# Refining a Nanobody Against a DUF2249 Domain-Containing Protein

The target was a DUF2249 domain-containing protein from Actinomycetota, and the binder was a nanobody of 125 residues. No binding was tested at the bench: the structures and the outcomes described here are all computed predictions. Residues are numbered sequentially along each chain, not by an antibody scheme.

Target sequence: MSDATPIPLPESRGCGCSTPATGVPELDARLLPRAVRHAAVLGAFDAVPAGGALDLVTPHRPTPLLRQIAAKLDGQVSVVELEHGADEWRGRITREAVAG

Starting nanobody sequence: QVQLQESGGGLVQPGGSLRLSCAASGFTVSRYDMGWFRQAPGKEREFVAASGYIFDSTNYADSVKGRFTISTDNAKNTVYLQMNSLNSGDTAVYYCAATNTFRGGPTRESYFKYWGQGTQVTVSS

Structure prediction before any mutation:
């Protein structure tokens, strides 16, 4: 009785051509070596489209890094603090769409 | 649930001083961006001062720099605006504002979600 949902072949384009994700991607900077953390986060943010967001996880509230992101984006960024704990800060950083 | 209540407005002579208070409830002022705005009769509401949490910045409108100071008392969950050297151009209703969505650009009225009812400051000329 196995039901075959034979995915007759998974959607043939499942790989790097995947369906659009519905969630906000997350970057846990605690997993990055400290020496490259700022550059890696700034670089990851370059891949975030206008109107898109990235959830950033750090050990502590990363005010210097957030200032660098804001300076890089000419102030076109907003933050929502999702978590503030002893060993975890989590924020959703949105790259604001250009206002016209 | 989030509420802001301004107080301390009144009539003051030119050159005088006044301190406005904004008592907050439903949130902790030290974890929000707090701001003061004002609206004179017939004019749009304009930015006066702001104290930021996430970006840790304090900003003032050019017209009040050096005369006004924003500060907080975390134990009382209250934000203040100390206003010195007042002149007739400072006559307005002053509003306290708060937000927990933190913006990286210049402070704008549209950034703030929560508003008090305002307190009148009148500088007699």
């Amino acid at each position: 009785m196995s039901d075959a949902t034979p995915i007759p072949l998974p959607e043939s384009r499942g790989c790097g051509c995947s369906t659009p994700a519905t969630g906000v991607p997350e970057l846990d900077a605690r997993l990055l070596p400290r020496a490259v953390r700022h550059a890696a986060v700034l670089g990851a943010f370059d891949a975030v489209p206008a109107g898109g967001a990235l959830d950033l996880v750090t050990p502590h509230r990363p005010t210097p890094l957030l200032r660098q992101i804001a300076a890089k984006l000419d102030g076109q960024v907003s933050v929502v603090e999702l978590e503030h704990g002893a060993d975890e800060w989590r924020g959703r950083i949105t790259r604001e769409a250009v206002a016209g | 649930q989030v509420q802001l209540q301004e107080s301390g407005g009144g009539l003051v002579q030119p050159g005088g001083s006044l301190r406005l208070s904004c008592a907050a409830s439903g949130f902790t002022v030290s974890r929000y961006d707090m701001g003061w705005f004002r609206q004179a009769p017939g004019k749009e509401r304009e930015f006066v001062a702001a104290s930021g949490y996430i970006f840790d910045s304090t900003n003032y409108a050019d017209s009040v720099k050096g005369r006004f100071t924003i500060s907080t008392d975390n134990a009382k969950n209250t934000v203040y605006l100390q206003m010195n050297s007042l002149n007739s151009g400072d006559t307005a209703v002053y509003y306290c504002a708060a937000t927990n969505t933190f913006r990286g650009g210049p402070t704008r009225e549209s950034y703030f979600k929560y508003w008090g009812q305002g307190t009148q400051v009148t500088v007699s000329s």

## The site

The target surface combined a helix carrying Thr63, Leu66, Arg67 and Ala70 with a strand running from Val77 to His84. Arg61, Gly75 and Glu96 lay in loops, and Trp89 in another strand. The site was therefore partly greasy and partly charged.

In the starting model, the binder's CDR2 covered the helix and part of the strand. Its Ile54 rested on target Arg61 and Val79, and its Phe55 on Leu66, Arg67, Ala70 and Val79. Binder Tyr53 contacted Arg61 and Glu81. The CDR3 ran beside the strand, with backbone hydrogen bonds from Phe102 to Val79, Gly104 to Val77 and Gly105 to Gly75, while Thr101 sat on Val80 and Arg103 on Ser78. From CDR1, Arg31 leaned on His84.

## Step 1. Ile54 to Phe

The first edit changed Ile54 to Phe in CDR2. The modelled interaction got far weaker, and Ile54 stayed. Ile54 had packed on target Arg61 and Val79, while its backbone hydrogen-bonded to Thr63. With Phe54 the model did not settle on a reliable placement, so no contacts can be compared. Phe is bulkier than Ile, and its size may have been hard to accommodate here.

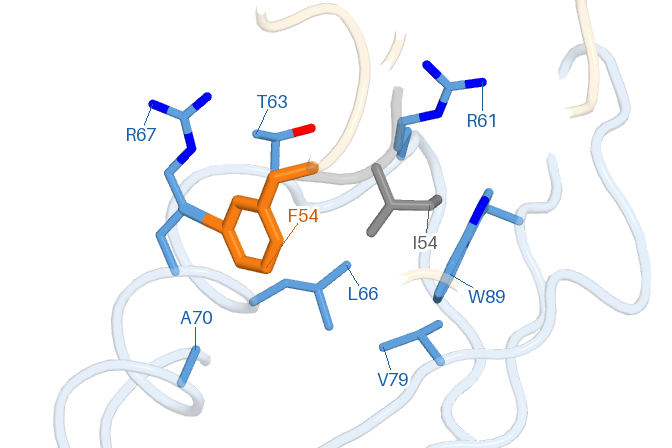
Ile54 to Phe, with target residues Arg61, Thr63 and Val79 among those drawn; the old side chain is gray, the new one orange and the target's residues blue. These views use one predicted model apiece and draw its polar contacts as dashes; the discussion ignores those that don't recur across predictions.

## Step 2. Thr101 to Val

Thr101, in CDR3, was changed to Val. This edit made the modelled interaction stronger, and Val101 was carried forward. Both side chains packed on target Val80, so the contact kept its partner and changed its character. Val replaces Thr's polar hydroxyl with a methyl group, which probably suits a nonpolar neighbour better.

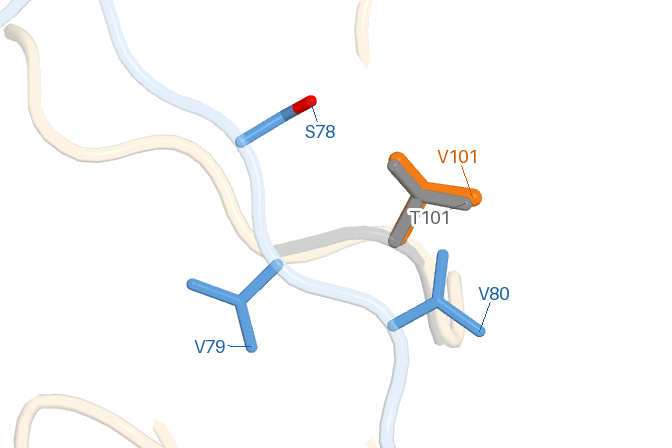
Thr101 to Val, shown with target residues Ser78, Val79 and Val80.

## Step 3. Ile54 to Thr and Arg103 to Leu

Two edits came together: Ile54 to Thr in CDR2 and Arg103 to Leu in CDR3. The modelled interaction became far weaker, and neither edit was kept. In the best design so far, Ile54 packed on target Arg61, Val79 and Trp89, and Arg103 on Ser78. The edited pair gave no dependable placement at either position. Thr54 offers less nonpolar surface than Ile, a plausible handicap, but the two effects cannot be separated.

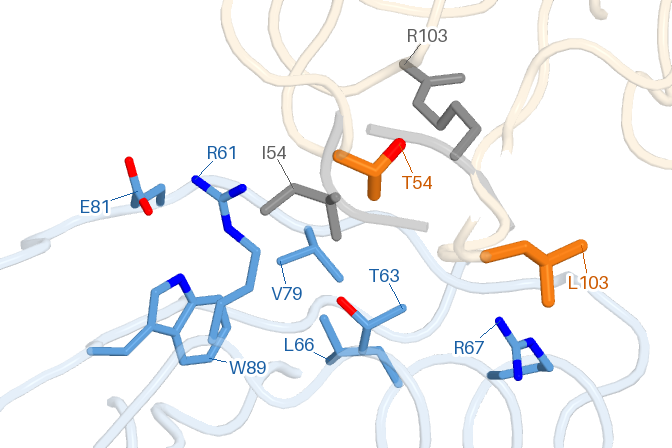
Ile54 to Thr and Arg103 to Leu, with target residues Arg61, Val79 and Trp89 among those drawn.

## Step 4. Phe102 to Tyr and Gly104 to Phe

In CDR3, Phe102 became Tyr and Gly104 became Phe. A far weaker interaction was predicted, so the best design so far was unchanged. Tyr102 preserved both the backbone hydrogen bonding with target Val79 and the packing on it. Phe104 gained packing on Ala70 but lost Gly104's backbone bond with Val77, and neighbouring Gly105 lost its own with Gly75. Binder Tyr53 also gained a hydrogen bond to His84. This mixture of gains and losses does not show which edit did the harm.

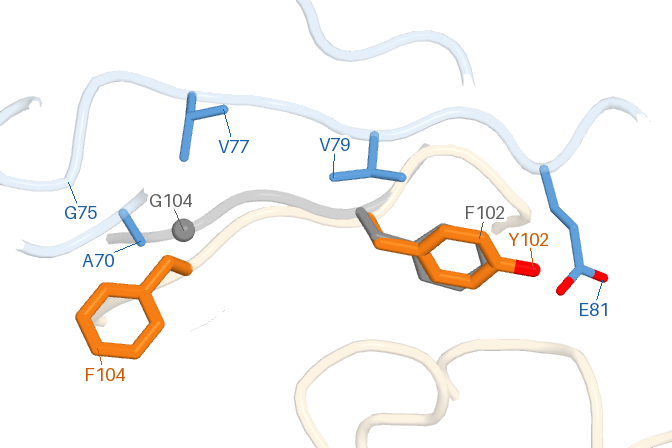
Phe102 to Tyr and Gly104 to Phe, with target residues Ala70, Val77 and Val79 among those drawn.

## Step 5. Val101 to Met

The Val101 gained in step 2 was changed to Met. The modelled interaction was much weakened, and Val101 remained. Val101 had packed firmly on target Val80, whereas Met101 only grazed Ser78, Val79 and Val80. Binder Ile54 also lost its packing on Arg61. Met is nonpolar too, so polarity cannot be the objection; its longer, more flexible chain may simply have fitted less well than compact Val.

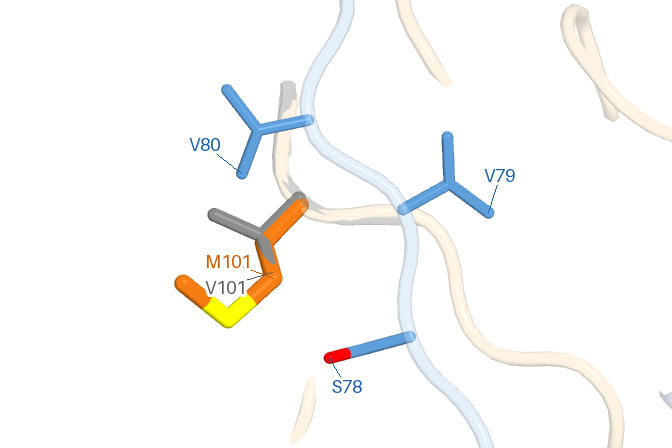
Val101 to Met, shown with target residues Ser78, Val79 and Val80.

## Step 6. Ser57 to Thr and Phe102 to His

Ser57 in CDR2 was changed to Thr, and Phe102 in CDR3 to His. Together they strengthened the modelled interaction, and both were carried forward. Ser57 had made no lasting target contact, and Thr57 made only a slight one with Arg67. His102 kept Phe102's backbone bonding and packing with target Val79. Elsewhere, Ile54 gained packing on Glu81, while Gly104 and Gly105 lost their backbone bonds with Val77 and Gly75. The contacts do not clearly explain the gain, nor say which edit produced it.

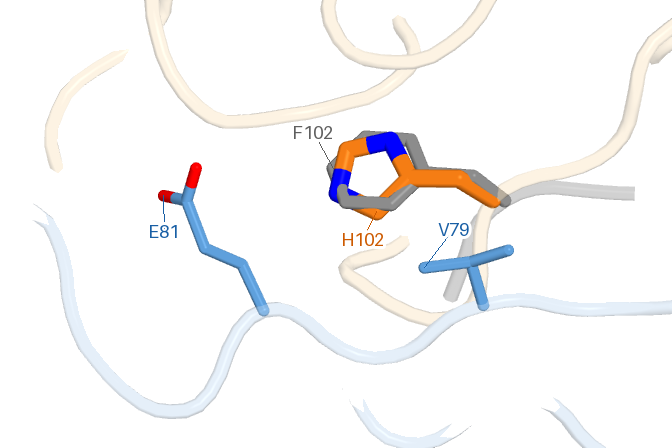
Phe102 to His, shown with target residues Val79 and Glu81.

## Step 7. Tyr53 to Glu and Gly104 to Leu

Next, Tyr53 in CDR2 became Glu and Gly104 in CDR3 became Leu. The predicted interaction grew stronger again, and both edits joined the best design so far. Tyr53 had packed on target Arg61 and Glu81 and hydrogen-bonded to Glu81. Glu53 instead formed a salt bridge with Arg61, and its backbone bonded to Thr63. Leu104 packed on Ala70, where Gly104 had had no steady contact. Binder Arg31 left His84 and hydrogen-bonded to the backbone of Glu81. Pairing opposite charges at Arg61 and adding nonpolar contact at Ala70 are both plausible sources of the gain, but they were not tested apart.

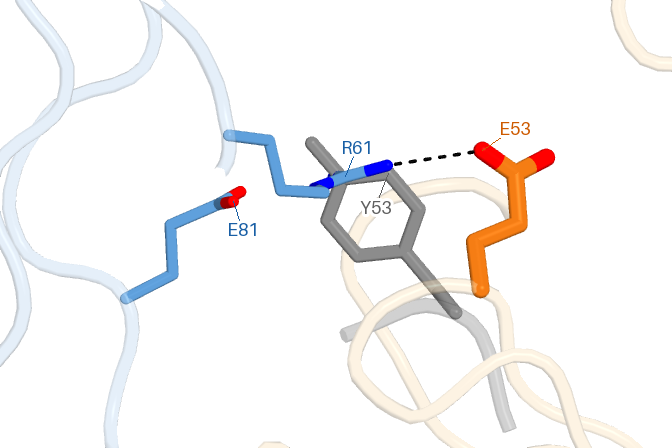
Tyr53 to Glu, shown with target residues Arg61 and Glu81.

## Step 8. Ile54 to Leu and Phe55 to Leu

Two neighbours in CDR2, Ile54 and Phe55, were both changed to Leu. The modelled interaction stayed about the same, and the original pair was retained. Leu54 kept its contacts with target Arg61 and Val79 and its backbone bond to Thr63, adding Leu66 and Trp89 but losing Glu81. Leu55 kept Leu66 and the backbone bond to Arg67, but no longer packed on Arg67 or Val79. The wider reach of one side chain may have offset the smaller footprint of the other.

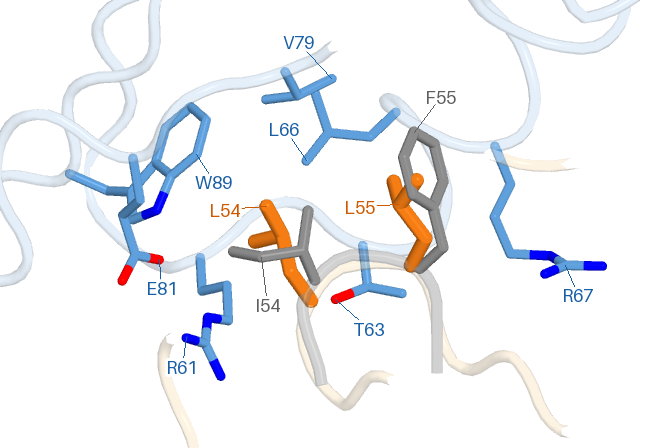
Ile54 to Leu and Phe55 to Leu, with target residues Arg61, Leu66 and Val79 among those drawn.

## Step 9. His102 to Leu and Tyr111 to His

These edits changed His102 to Leu and Tyr111 to His, both in CDR3. The outcome was a far weaker modelled interaction, and neither was adopted. His102 had bonded through its backbone to target Val79 and packed on it; Tyr111 had made no steady contact. Neither replacement could be placed with confidence, so the contacts offer no explanation and the blame cannot be divided.

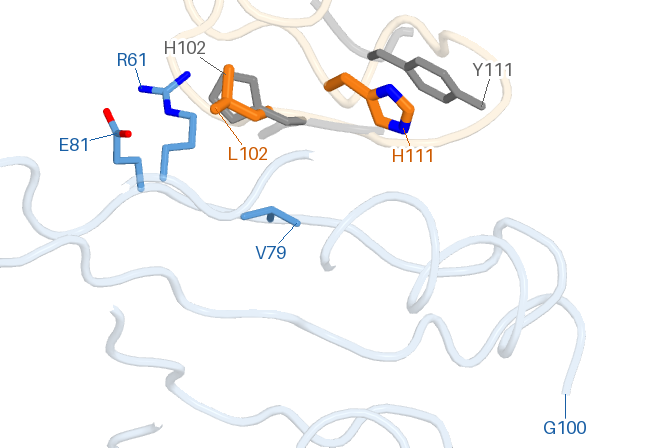
His102 to Leu and Tyr111 to His, with target residues Val79 and Glu81 among those drawn.

## Step 10. Asp56 to Glu and Asn100 to Gly

Asp56 in CDR2 was changed to Glu, and Asn100 in CDR3 to Gly. The modelled interaction weakened, and the best design so far stood. Asp56 had lightly touched target Thr63 and Arg67; Glu56 packed on Thr63 instead. Gly100 made the same glancing contacts as Asn100, with Val79, Val80 and Glu81. Nothing in these modest changes accounts for the loss.

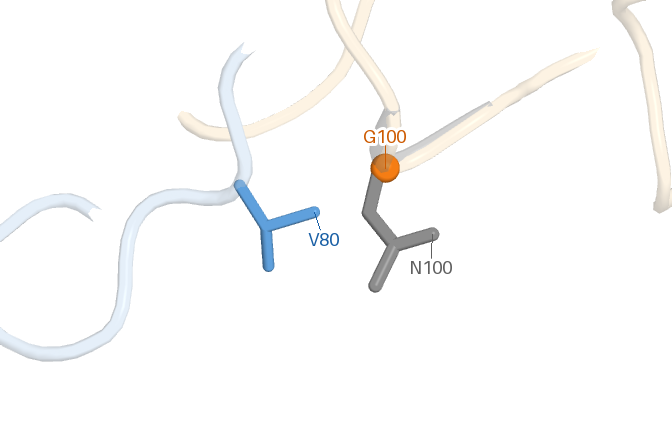
Asn100 to Gly, shown with target residue Val80.

## Step 11. Arg103 to Pro

Arg103, in CDR3, was changed to Pro. The modelled interaction became far weaker, and Arg103 stayed. It had packed on target Ser78 and formed a salt bridge with Glu96, while Pro103 merely brushed Val77 and Ser78. The whole binder also shifted: Glu53 lost its salt bridge with Arg61, Ile54 its backbone bond to Thr63, and Arg31 its bond to the backbone of Glu81. New contacts by Phe55 and Leu104 did not compensate. Pro carries no charge to pair with Glu96, which probably contributed.

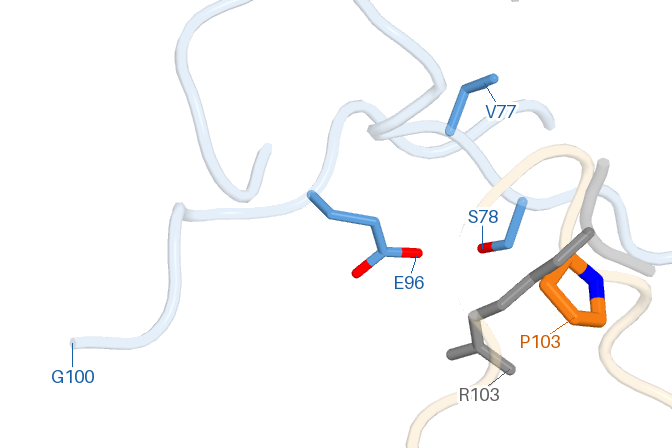
Arg103 to Pro, with target residues Val77, Ser78 and Glu96 among those drawn.

## Step 12. His102 to Phe

His102 was returned to Phe, its identity before step 6, with every other edit left in place. The modelled interaction got far weaker, so His102 was retained. Both residues showed the same contacts: backbone hydrogen bonding with target Val79 and packing on it. The contacts therefore do not explain the difference. The comparison does isolate His102 as a favourable choice in this later design.

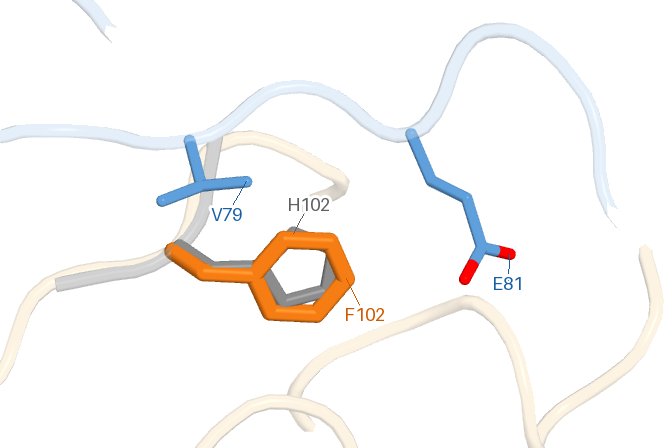
His102 to Phe, shown with target residues Val79 and Glu81.

## Step 13. Phe55 to Trp and Asn100 to Phe

Phe55 in CDR2 became Trp, while Asn100 in CDR3 became Phe. A far weaker interaction was predicted, and both edits were dropped. Trp55 packed on target Leu66, Ala70, Val77 and Val79, but lost the packing on Arg67 and the backbone bond to it. Phe100 gained packing on Val80. Meanwhile Ile54 lost its backbone bond to Thr63, Arg103 its packing on Ser78, and Leu104 its packing on Ala70. The added bulk may have displaced these neighbours, though which edit was responsible is unknown.

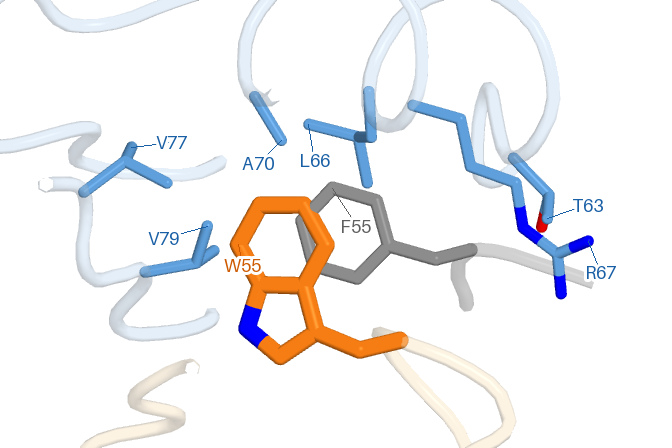
Phe55 to Trp, with target residues Leu66, Arg67 and Ala70 among those drawn.

## Step 14. Ile54 to Tyr

Ile54 was changed to Tyr. The modelled interaction weakened, and Ile54 was kept. Tyr54 held target Arg61, Val79 and Glu81, added packing on Leu66 and Trp89, and hydrogen-bonded to Glu81. Against this, its backbone bond to Thr63 disappeared, as did Arg31's bond to the backbone of Glu81 and Phe55's packing on Arg67. The larger aromatic side chain made more contacts of its own, perhaps at its neighbours' expense.

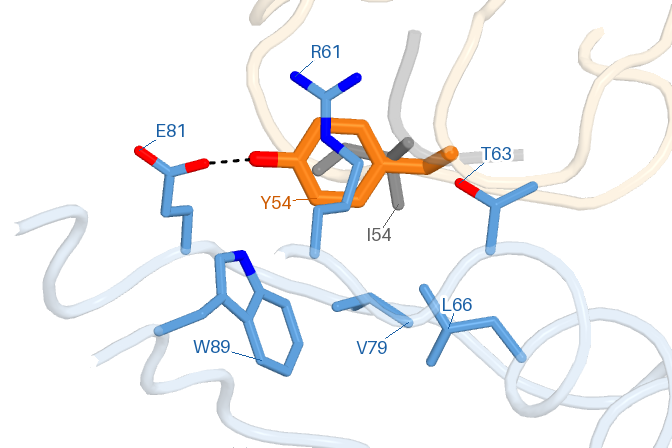
Ile54 to Tyr, with target residues Arg61, Glu81 and Trp89 among those drawn.

## Step 15. Tyr111 to Asn

In CDR3, Tyr111 was changed to Asn. The modelled interaction was essentially unchanged, and Tyr111 stayed in the best design so far. Neither residue made a steady target contact, which fits the small effect. Val101 did lose its packing on target Val80, without a matching drop in the prediction.

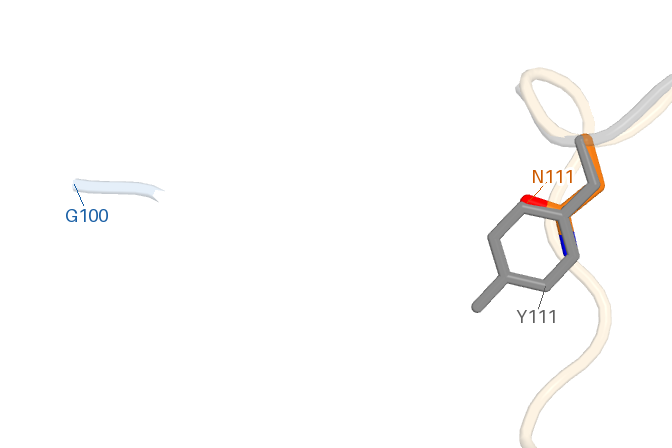
Tyr111 to Asn, shown with target residue Gly100.

## Step 16. Phe55 to Val

Phe55 was changed to Val. This made the modelled interaction far weaker, and Phe55 remained. Val55 kept the backbone hydrogen bond to target Arg67 but lost all of Phe55's packing on Leu66, Arg67 and Val79. Leu104 and Gly105 gained backbone bonds with Val77 and Gly75, yet these did not rescue the design. Val is probably too small to cover this patch.

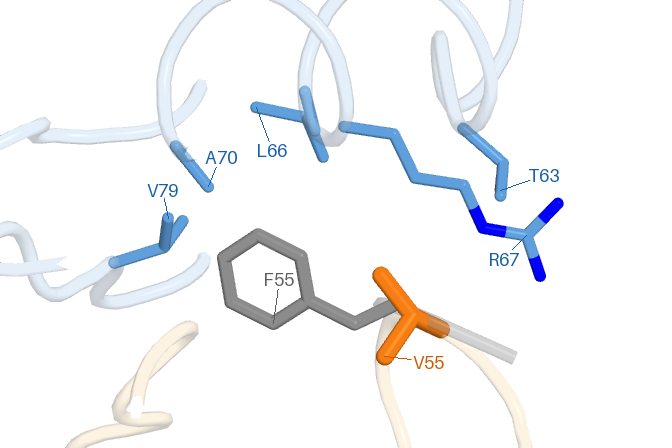
Phe55 to Val, with target residues Leu66, Arg67 and Val79 among those drawn.

## Step 17. Ser30 to Leu and Arg103 to Leu

Ser30 in CDR1 and Arg103 in CDR3 were both changed to Leu. The modelled interaction was far weaker, and neither edit was carried forward. Ser30 had bonded through its backbone to target Arg61; Arg103 had packed on Ser78 and paired with Glu96. The edited residues had no trustworthy placement. Leu cannot replace Arg103's positive charge, a likely disadvantage, but the share due to Ser30 is unknown.

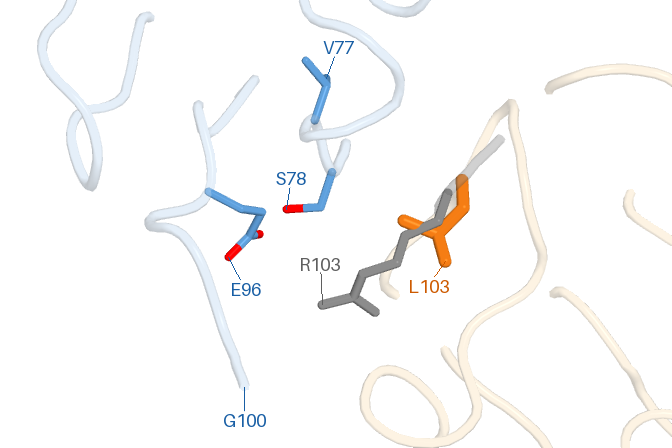
Arg103 to Leu, with target residues Val77, Ser78 and Glu96 among those drawn.

## Step 18. Ser30 to Glu and Arg31 to Trp

Two adjacent CDR1 residues changed: Ser30 to Glu and Arg31 to Trp. The modelled interaction got weaker, leaving the best design so far in place. Glu30 preserved the backbone bond to target Arg61. Arg31 had formed a salt bridge with Glu81 and a hydrogen bond to its backbone; Trp31 packed on His84 instead. Losing a positive charge beside Glu81 probably hurt, although the edits were not separated.

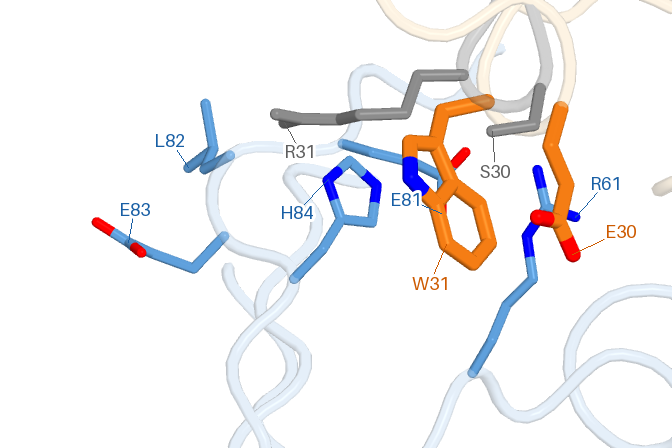
Ser30 to Glu and Arg31 to Trp, with target residues Arg61, Glu81 and His84 among those drawn.

## Step 19. Arg31 to Lys

Arg31 was changed to Lys. The modelled interaction weakened, and Arg31 was retained. Lys31 kept the positive charge but only skimmed target Glu81, losing both the salt bridge and the hydrogen bond to that residue's backbone. Charge alone was apparently not enough; Arg's larger charged group may hold this spot better.

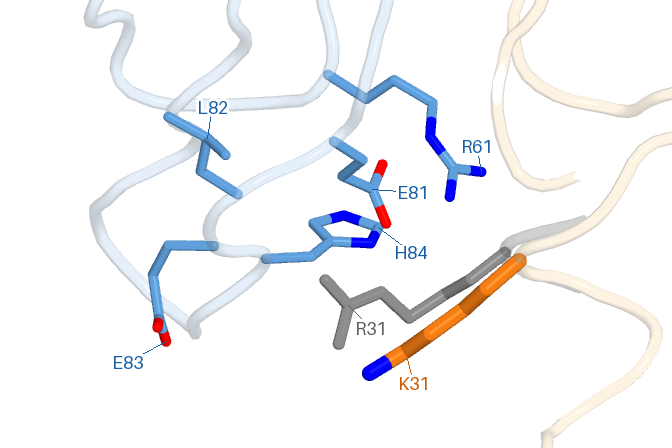
Arg31 to Lys, with target residues Arg61, Glu81 and His84 among those drawn.

## The final design

The best design overall was the one reached in step 7. It carried Glu53, Thr57, Val101, His102 and Leu104, and its modelled interaction was far stronger than that of the starting nanobody.

Final nanobody sequence: QVQLQESGGGLVQPGGSLRLSCAASGFTVSRYDMGWFRQAPGKEREFVAASGEIFDTTNYADSVKGRFTISTDNAKNTVYLQMNSLNSGDTAVYYCAATNVHRLGPTRESYFKYWGQGTQVTVSS

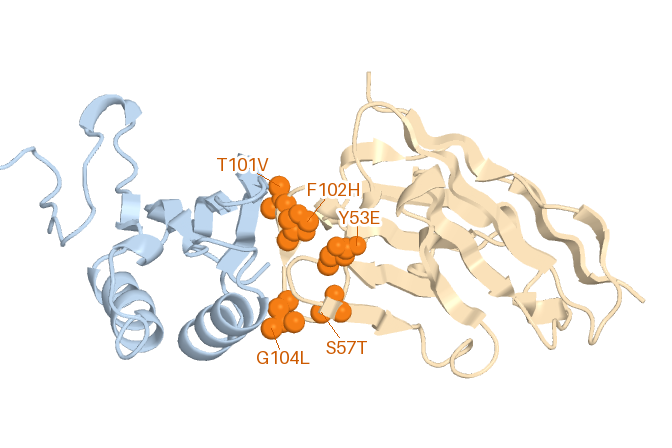
The whole final complex, with the target in pale blue, the binder in pale orange and the side chains that differ from the start as orange spheres.

## What this target wants from a binder

The predictions favor a nonpolar CDR2 centre facing the helix and strand. At position 54, Ile served best: Phe and Tyr were both weaker alone, and Thr failed in a pair. At 55, Phe covered Leu66, Arg67 and Val79, while Val was far weaker and Trp did poorly in a pair. Leu at both positions together was about as good, so these two sites tolerate some exchange.

Around that centre, the predictions favor matched charge. Arg31 suited Glu81 better than Lys did. Arg103, facing Glu96, should not become Pro, and Leu there failed in two pairs. Glu53 opposite Arg61 looks favourable, but it arrived with Leu104, so the credit is shared. Leu104 itself rested on Ala70, whereas Phe104 came in a pair that fared badly.

Along the strand, position 101 favors a compact nonpolar side chain on Val80: Val surpassed both Thr and Met. Position 102 favors His over Phe, for reasons the contacts leave open. Position 111 made no steady contact and accepted Asn without a predicted cost. The main things to avoid are extra bulk at 54, lost coverage at 55 and lost positive charge at 31 or 103. More contacts alone are a poor guide, since Tyr54 added several and was still predicted to bind more weakly.